Designing a nanobody against an LprI-like domain

The surface this nanobody covers has two parts. One is a stretch of helix and loop rich in aspartates, with a tyrosine among them. The other presents a glutamate beside nonpolar side chains such as methionine. Both belong to the target, a lysozyme inhibitor LprI-like N-terminal domain-containing protein.

Target sequence: MKTAILTAAMVLAMPAFAFSQDKCYDDAKDQAALNECADAAFKKSDMKLNELYKQIEARLNDDADAKKLLIQAQRDWVKFRDAECSFQTAEAAGGSMMPMLVAQCMDSLAQARVKDFEGYLNCEEGDMSCPVPAAN

Starting nanobody: QLQLQESGPGLVKPSETLSLTCTVSGGSVSSGGVLLGWIRQPPGKGLEWIGHINSRGSTNYEPSLENRVTISVDTSKNQFSLKLSSVTAADTAVYYCARLDRGVLILHRGQGTLVTVSS

The predicted pose of the binder on its target:
């Protein structure tokens, strides 16, 4: 007889996102912990951006030309993000603070791009400058 | 509007204590949601964290400096300070005071002051 091991994955509800960020930095005891806080913030904004990208892409399924323009725009935006954050953090290169400062820069740019994509998904009716069709 | 300004001696003898003060204007050292800290840049190197005080008043220091560093706050003068004891030539650097606003992840720092450790 095989012994069955019950493994229960428990998903804990996390508190409000802003509260978690404040606690991460406030509890950080060294530069490595500060770097981890900044990286986690960027990963969250990057994940949100990717979610919105997929929604925009899906609304463009019937418009291959617009989809090509979206893909190119996002590729160029990623190149800009990396170059801009390398520029902004050049003074920190080689020091223990560089990972935190790079992640903070990338998070700031990703949050700005999230706002752009949220705007595209929520255009007002009749907005001739909206690049994304309304949901069905 | 928010400004941080370092002050203190630019020359310190080996084995003595480096002592710097940061004066904050346009904001408060006791504002919630901020970290107050010190950073340095040795010649030809990048920015290195020294330590900080969190919003609850707890201090955290770079482990390699922990035994030599003290960071403190004077709320009545709207200042915070760094003391680094038993200095050597390896402690020669540009020193910056810094304030991190945790809510928006913005690091504000002073202009910096060069401290040279020399006989």
């Amino acid at each position: 007889m095989k012994t069955a091991i019950l493994t229960a994955a428990m998903v804990l509800a996390m508190p409000a996102f802003a509260f978690s960020q404040d606690k991460c930095y406030d509890d950080a005891k060294d530069q490595a912990a500060l770097n981890e806080c900044a990286d986690a913030a960027f990963k969250k904004s990057d994940m949100k951006l990717n979610e919105l990208y997929k929604q925009i892409e899906a609304r463009l399924n019937d418009d291959a030309d617009a989809k090509k323009l979206l893909i190119q725009a996002q590729r160029d935006w990623v190149k800009f993000r990396d170059a801009e954050c390398s520029f902004q953090t050049a003074e920190a290169a080689g020091g223990s603070m560089m990972p935190m400062l790079v992640a903070q820069c990338m998070d700031s740019l990703a949050q700005a791009r999230v706002k752009d994509f949220e705007g595209y998904l929520n255009c007002e009716e009749g907005d001739m400058s909206c690049p994304v069709p309304a949901a069905n | 509007q928010l400004q941080l300004q370092e002050s203190g001696p630019g020359l310190v003898k080996p084995s003595e204590t480096l002592s710097l003060t940061c004066t904050v204007s346009g904001g408060s050292v006791s504002s919630g949601g901020v970290l107050l800290g010190w950073i340095r840049q040795p010649p030809g190197k990048g920015l290195e964290w020294i330590g900080h005080i969190n919003s609850r008043g707890s201090t955290n220091y770079e482990p390699s400096l922990e035994n030599r560093v003290t960071i403190s706050v004077d709320t009545s003068k709207n200042q915070f300070s760094l003391k680094l004891s038993s200095v050597t030539a390896a402690d020669t650097a540009v020193y910056y005071c810094a304030r991190l606003d945790r809510g928006v992840l913005i690091l504000h720092r002073g202009q910096g002051t060069l401290v040279t450790v020399s006989s």

All structures and binding changes here are computed predictions, not measurements. Residues are numbered sequentially along each chain, without an antibody numbering scheme.

At the start, the binder's Leu35 in CDR1 and Leu100, Arg102 and Leu105 in CDR3 gather around target Tyr25. In CDR2, Asn54 and Ser55 hydrogen-bond to target Asp26, and Arg56 forms salt bridges with target Asp26 and Asp27. Framework residues Ile39, Leu47 and Trp49 surround target Met97, while Gln41, Tyr96 and Arg109 engage target Glu91. Each mutant is made from the best design so far and compared with it.

1. After L35K+N54Y, the binder is predicted to lose affinity relative to the starting design. Leu35 rests against target Tyr25, and Asn54 hydrogen-bonds to the backbone of target Asp26. The mutant cannot be placed reliably, so its contacts are unknown. Putting a charge into a nonpolar contact and a bulky ring into a compact polar one could each be costly. Neither mutation is kept.

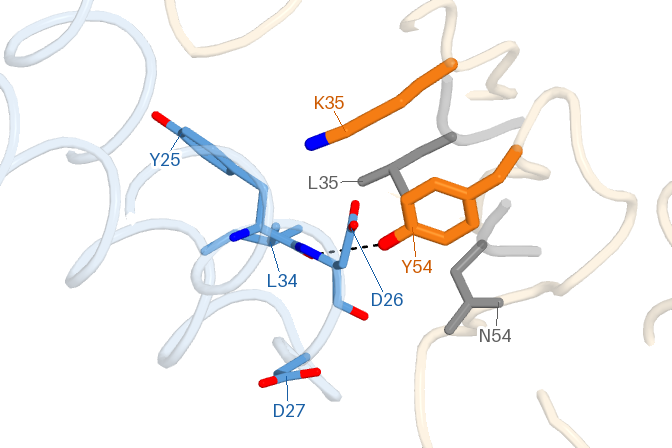
L35K+N54Y near target Tyr25, Asp26, Asp27 and Leu34, with old side chains gray, new ones orange and target residues blue. Throughout, dashed lines are the polar contacts of just the one model drawn; only those that persist from model to model count as bonds in the text.

2. For R56T+R102K, predicted binding worsens. Both binder arginines form salt bridges with target Asp26, and Arg56 also reaches target Asp27. Threonine cannot supply that charge, while lysine keeps the charge but has fewer hydrogen-bonding options. With no trustworthy model of the mutant complex, this explanation is only an inference. The starting design stays.

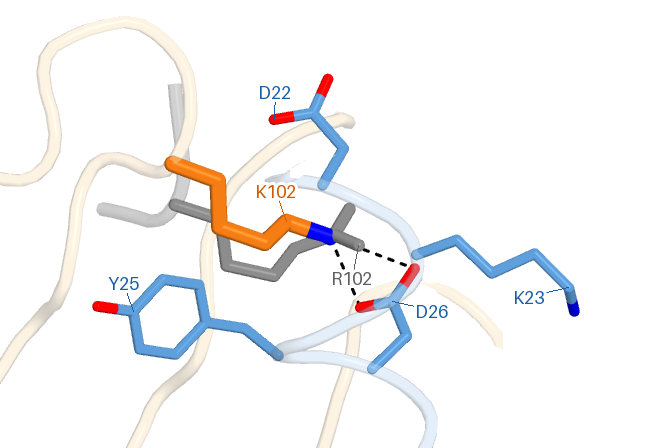
R102K beside target Asp22, Lys23, Tyr25 and Asp26.

3. With I106T+L107V, the binder is expected to bind about as tightly. Binder position 106 has no consistent target contact either way. Leu107 grazes target Met97 and Leu101, and Val107 grazes target Met100, Leu101 and Gln104. Such marginal contacts plausibly leave little to lose, and the pair is not carried forward.

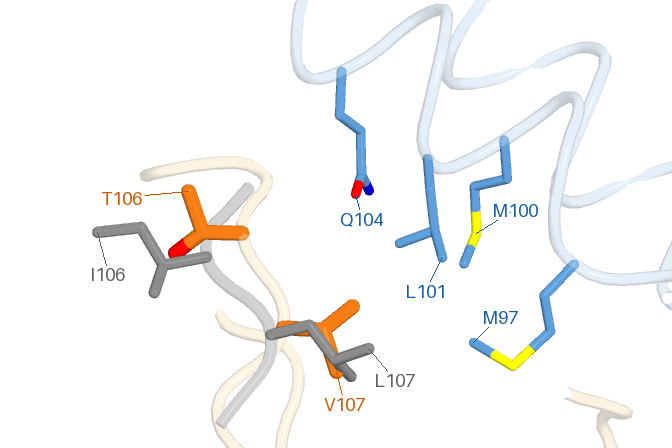
I106T+L107V with target Met97, Met100, Leu101 and Gln104.

4. The predicted binding outlook for R102L+G103E is strongly positive. Leu102 gives up the arginine's salt bridge but still lies against target Tyr25 and Asp26, and its backbone hydrogen-bonds to that of target Asp22. Binder Leu105 gains contact with that aspartate too. Position 103 merely trades a glancing contact with target Asp22 for one with Ser20. Leucine may suit the tyrosine ring better than a flexible, charged side chain, though the two mutations cannot be separated. This becomes the best design so far.

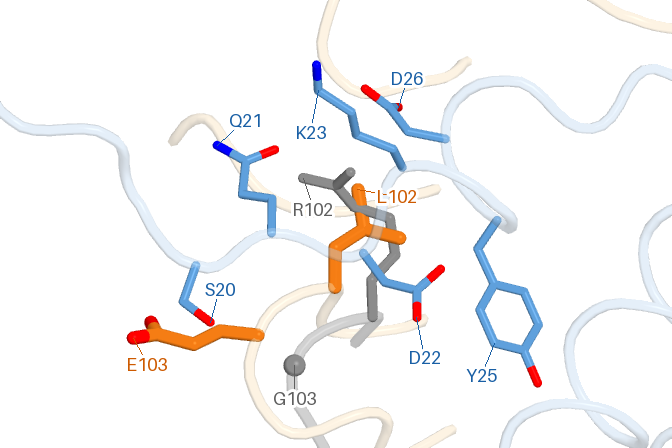
R102L+G103E with target Ser20, Asp22, Tyr25 and Asp26.

5. After G33Q+L102H, the binder shows a computed loss in affinity. His102 keeps contact with target Tyr25 and hydrogen-bonds to target Asp22 and Asp26, while binder position 33 stays at the fringe. Elsewhere, binder His52 loses contact with target Leu34, and Leu105 with target Asp22. The new hydrogen bonds may not repay the cost of stripping water from polar groups. The mutant is dropped.

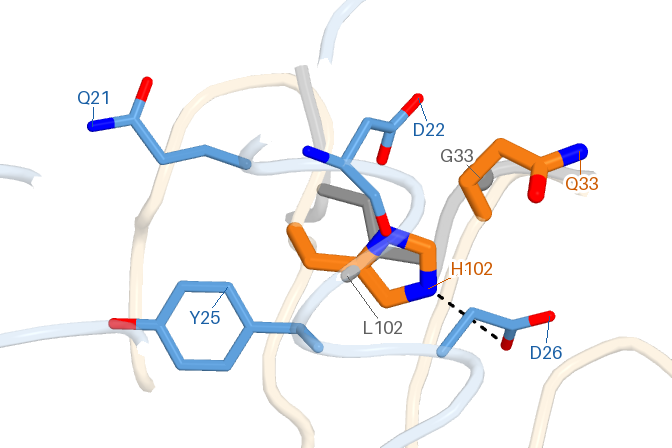
G33Q+L102H near target Gln21, Asp22, Tyr25 and Asp26.

6. For G33R+L102R, predicted binding worsens sharply. Gly33 only brushes target Gln21, whereas Leu102 sits against target Tyr25 and Asp26. No reliable arrangement emerges for the mutant, so contacts cannot explain the loss. It does suggest that adding positive charge near an acidic surface is no guarantee of improvement. Both mutations are discarded.

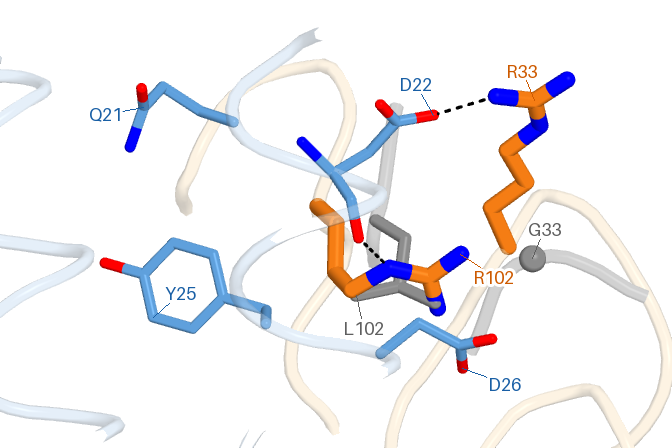
G33R+L102R with target Gln21, Asp22, Tyr25 and Asp26.

7. With L105G+L107V, the binder is expected to bind more tightly. Position 105 gives up its contacts with target Asp22 and Tyr25, and the glycine backbone hydrogen-bonds to target Gln104. Val107 settles against target Leu101, which Leu107 only skimmed. Binder Leu102 shifts its backbone hydrogen bond from target Asp22 to Gln21 and now leans on that aspartate, and Tyr96 regains a hydrogen bond to target Glu91. Smaller side chains and glycine's flexibility may let CDR3 seat more closely. Both mutations join the best design so far.

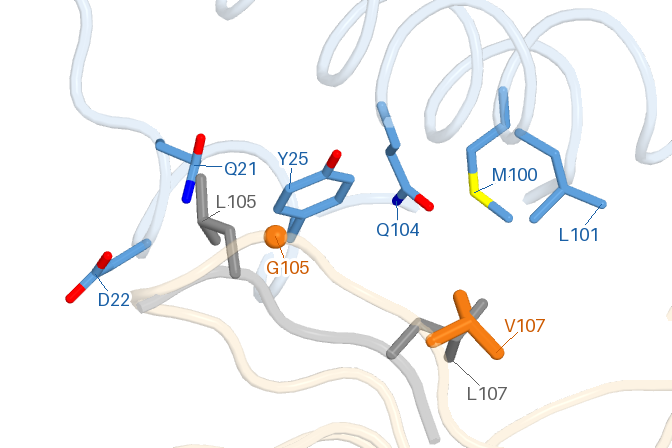
L105G+L107V with target Asp22, Tyr25, Leu101 and Gln104.

8. The predicted binding outlook for L102K+G105A is negative. Lys102 adds salt bridges with target Asp22 and Asp26. Ala105 touches target Tyr25 and Gln104 but lacks the glycine's backbone hydrogen bond. Binder Val107 also leaves target Leu101, and Tyr96 loses its bond to target Glu91. The salt bridges apparently fail to offset these losses, so Leu102 and Gly105 stay.

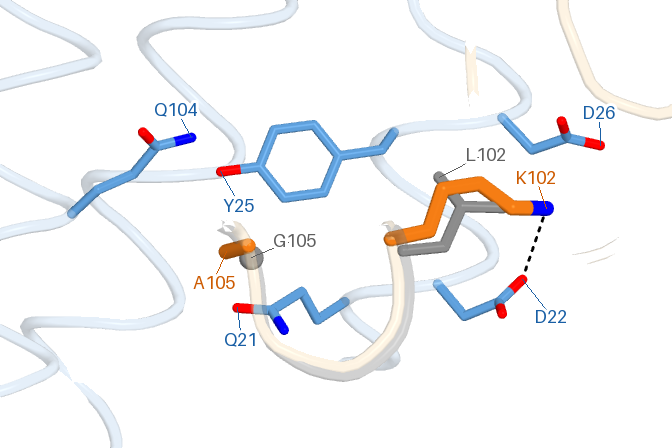
L102K+G105A near target Asp22, Tyr25, Asp26 and Gln104.

9. After S55D+L102V, modelled affinity falls far below that of the best design so far. Ser55 hydrogen-bonds to target Asp26, whereas Asp55 sets a negative charge beside it, and the shorter Val102 no longer reaches it. CDR2 rearranges its hydrogen bonds, and Arg56 loses its salt bridge with target Asp27. Repulsion and reduced packing probably both contribute. The pair is rejected.

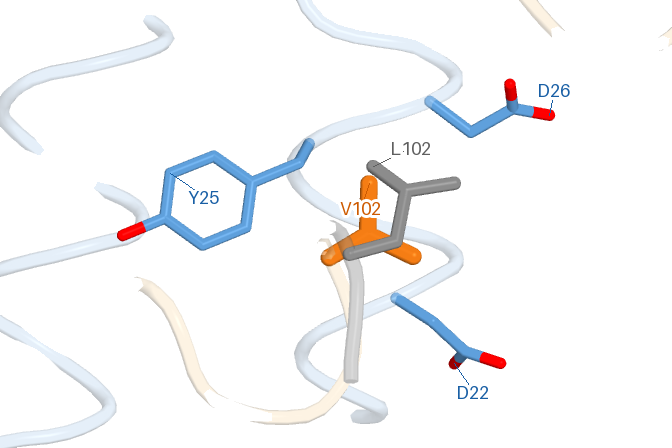
L102V beside target Asp22, Tyr25 and Asp26.

10. For N54H+E103T, predicted binding worsens greatly. Asn54 hydrogen-bonds to the backbone of target Asp26, and the backbone of Glu103 bonds to target Gln21. A larger ring or a branched threonine might disturb these geometries, but the mutant's placement is too uncertain to tell. Neither mutation is retained.

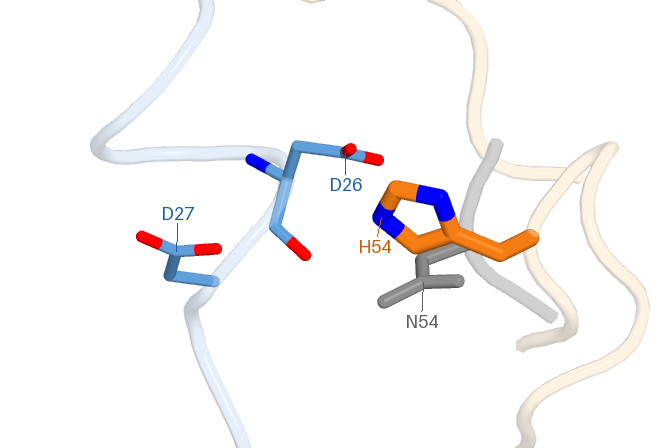
N54H, laid onto the earlier design's pose, near target Asp26 and Asp27.

11. With L35W+V107K, the binder is expected to bind much less tightly. Despite its size, Trp35 only grazes target Tyr25 and Leu34, where leucine sat against the tyrosine. Lys107 loses the valine's contact with target Leu101. Binder Leu102 also leaves target Tyr25, and both backbone bonds to target Gln21 disappear. Extra bulk and charge at two nonpolar contacts seem to unseat CDR3, and the mutant is set aside.

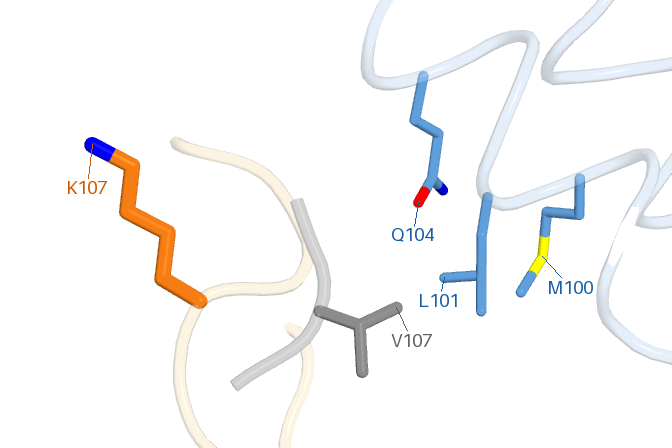
V107K with target Met100, Leu101 and Gln104.

12. The predicted binding outlook for N60D+V104L is roughly neutral. Asp60 keeps the asparagine's contact with target Lys29 and adds a salt bridge to it. Binder position 104 brushes target Gln21 with either side chain. Water competes well for charged groups, which may explain why the bridge brings no clear gain. The best design so far is unchanged.

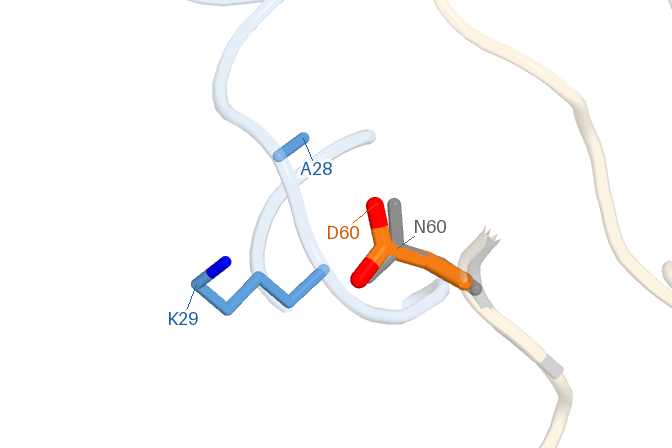
N60D beside target Ala28 and Lys29.

13. After L36W+L102Q, the binder is predicted to lose affinity. Binder position 36 makes no lasting target contact before or after. Gln102 lies against target Lys23 and Asp26, giving up the leucine's contacts with target Gln21, Asp22 and Tyr25. Binder Glu103 and Gly105 lose their backbone hydrogen bonds, and Val107 leaves target Leu101. New contacts from Pro63 to target Asp30 and Ile106 to target Met100 apparently do not compensate. The pair is dropped.

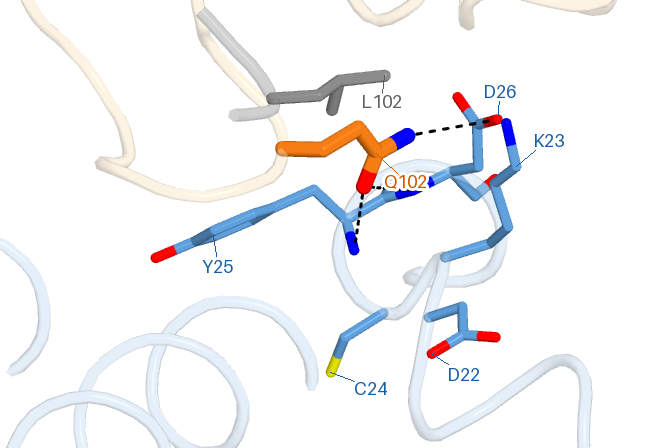
L102Q with target Asp22, Lys23, Tyr25 and Asp26.

14. For N54H+L102D, computed binding worsens steeply. His54 preserves the asparagine's contacts with target Asp26 and adds a hydrogen bond. Asp102, however, loses the leucine's packing and puts a like charge near that same aspartate. Hydrogen bonds from binder Tyr96 and Glu103 also vanish. Repulsion is a plausible cause, although His54 has now appeared in two poor mutants and cannot be cleared. Neither mutation is kept.

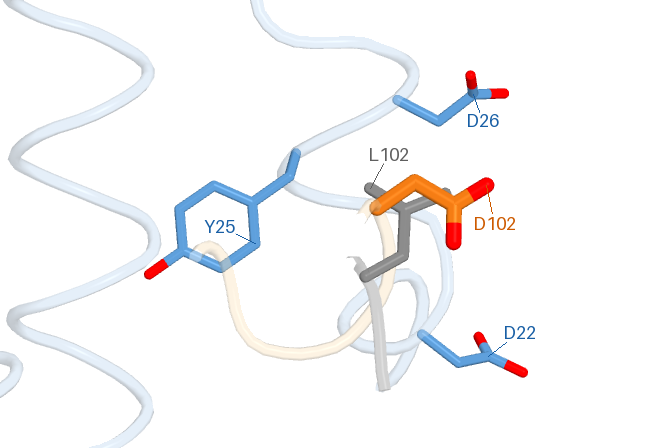
L102D beside target Asp22, Tyr25 and Asp26.

15. With L102V+G105E, the binder is expected to bind far less tightly. Val102 loses the contact with target Asp26 and the backbone bond to target Gln21. Glu105 hydrogen-bonds to that glutamine and touches target Tyr25 and Gln104, but it forfeits the glycine's backbone bond and approaches the negative charge of target Asp107. These costs seem to outweigh the new contacts, and the mutant is discarded.

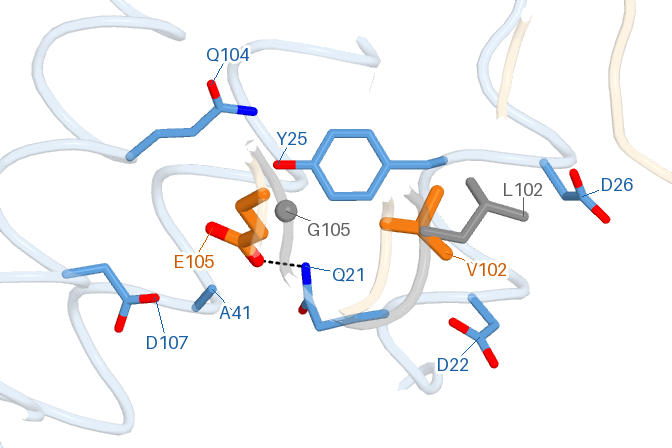
L102V+G105E with target Gln21, Tyr25, Asp26, Gln104 and Asp107.

16. The predicted binding outlook for L36W+I106T is positive. Trp36, like leucine, has no consistent target contact, and Thr106, like isoleucine, only skims target Gln104. Farther away, binder Glu62 gains contact with target Asp30 and Gln31 and hydrogen-bonds to the latter's backbone, while Tyr96 loses its bond to target Glu91. The mutated residues' own contacts do not explain the gain, so the effect may be indirect. Each appeared earlier with another partner and no improvement, and neither can take sole credit. Both enter the best design so far.

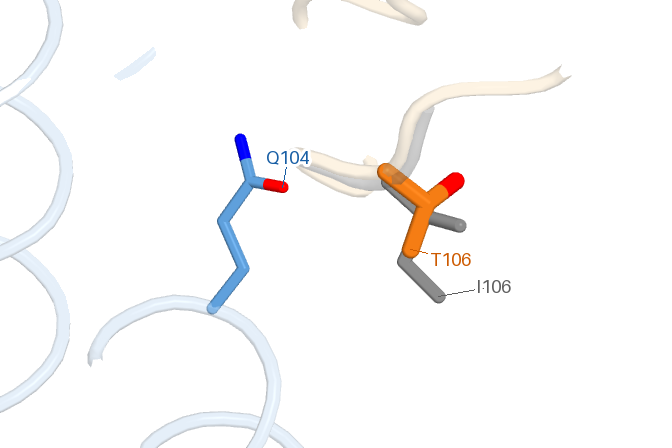
I106T beside target Gln104.

17. After H52V+Y61E, the binder shows a large predicted loss in affinity. His52 hydrogen-bonds to the backbone of target Ala28, which a valine side chain cannot do, and Val52 makes no steady contact. Binder position 61 only brushes target Lys29 in either form. Binder Asn60 picks up a bond to the backbone of target Ala28, apparently without making up the difference. Losing His52 is the more visible cause, but Glu61 may contribute. The pair is rejected.

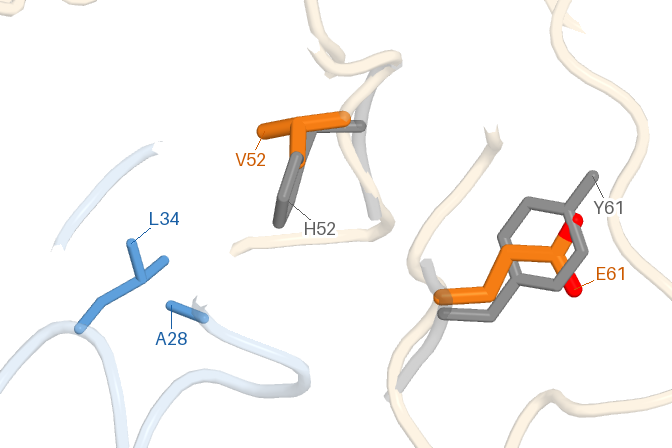
H52V+Y61E with target Ala28 and Leu34.

The best design overall is mutant 16, which carries L36W+R102L+G103E+L105G+I106T+L107V. It is predicted to bind far better than the start, and its interface is modelled with confidence.

Final sequence: QLQLQESGPGLVKPSETLSLTCTVSGGSVSSGGVLWGWIRQPPGKGLEWIGHINSRGSTNYEPSLENRVTISVDTSKNQFSLKLSSVTAADTAVYYCARLDLEVGTVHRGQGTLVTVSS

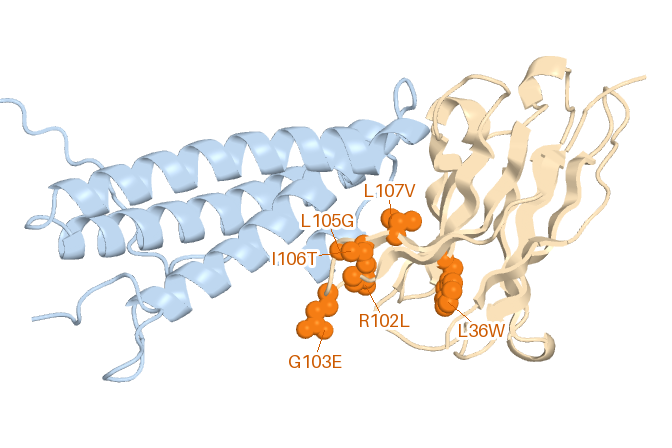
The whole final complex, with the target pale blue, the binder pale orange and side chains that differ from the start as orange spheres.

The predictions favor medium-sized nonpolar side chains around target Tyr25, supplied by binder Leu35, Leu100 and Leu102. Every mutant replacing Leu102 fares worse, although each also carries a second mutation. In the rest of CDR3, they favor glycine at 105, whose backbone bonds to target Gln104, and valine at 107 against target Leu101, with the backbones of Leu102 and Glu103 holding target Gln21. Binder Trp36 and Thr106 are favored as a pair, for reasons that remain unclear.

In CDR2, the favored design keeps polar side chains: His52 for the backbone of target Ala28, Asn54 and Ser55 for target Asp26, and a positive Arg56 for target Asp26 and Asp27. The framework contributes nonpolar Ile39, Leu47 and Trp49 around target Met97, Glu62 at target Gln31 and Arg109 at target Glu91, though no mutant tests these positions.

The predictions argue against acidic residues at binder positions 55, 102 and 105, which face target aspartates, and against bulk or charge at the nonpolar contacts of positions 35 and 107. They also favor keeping close packing and backbone hydrogen bonds over trading them for extra salt bridges.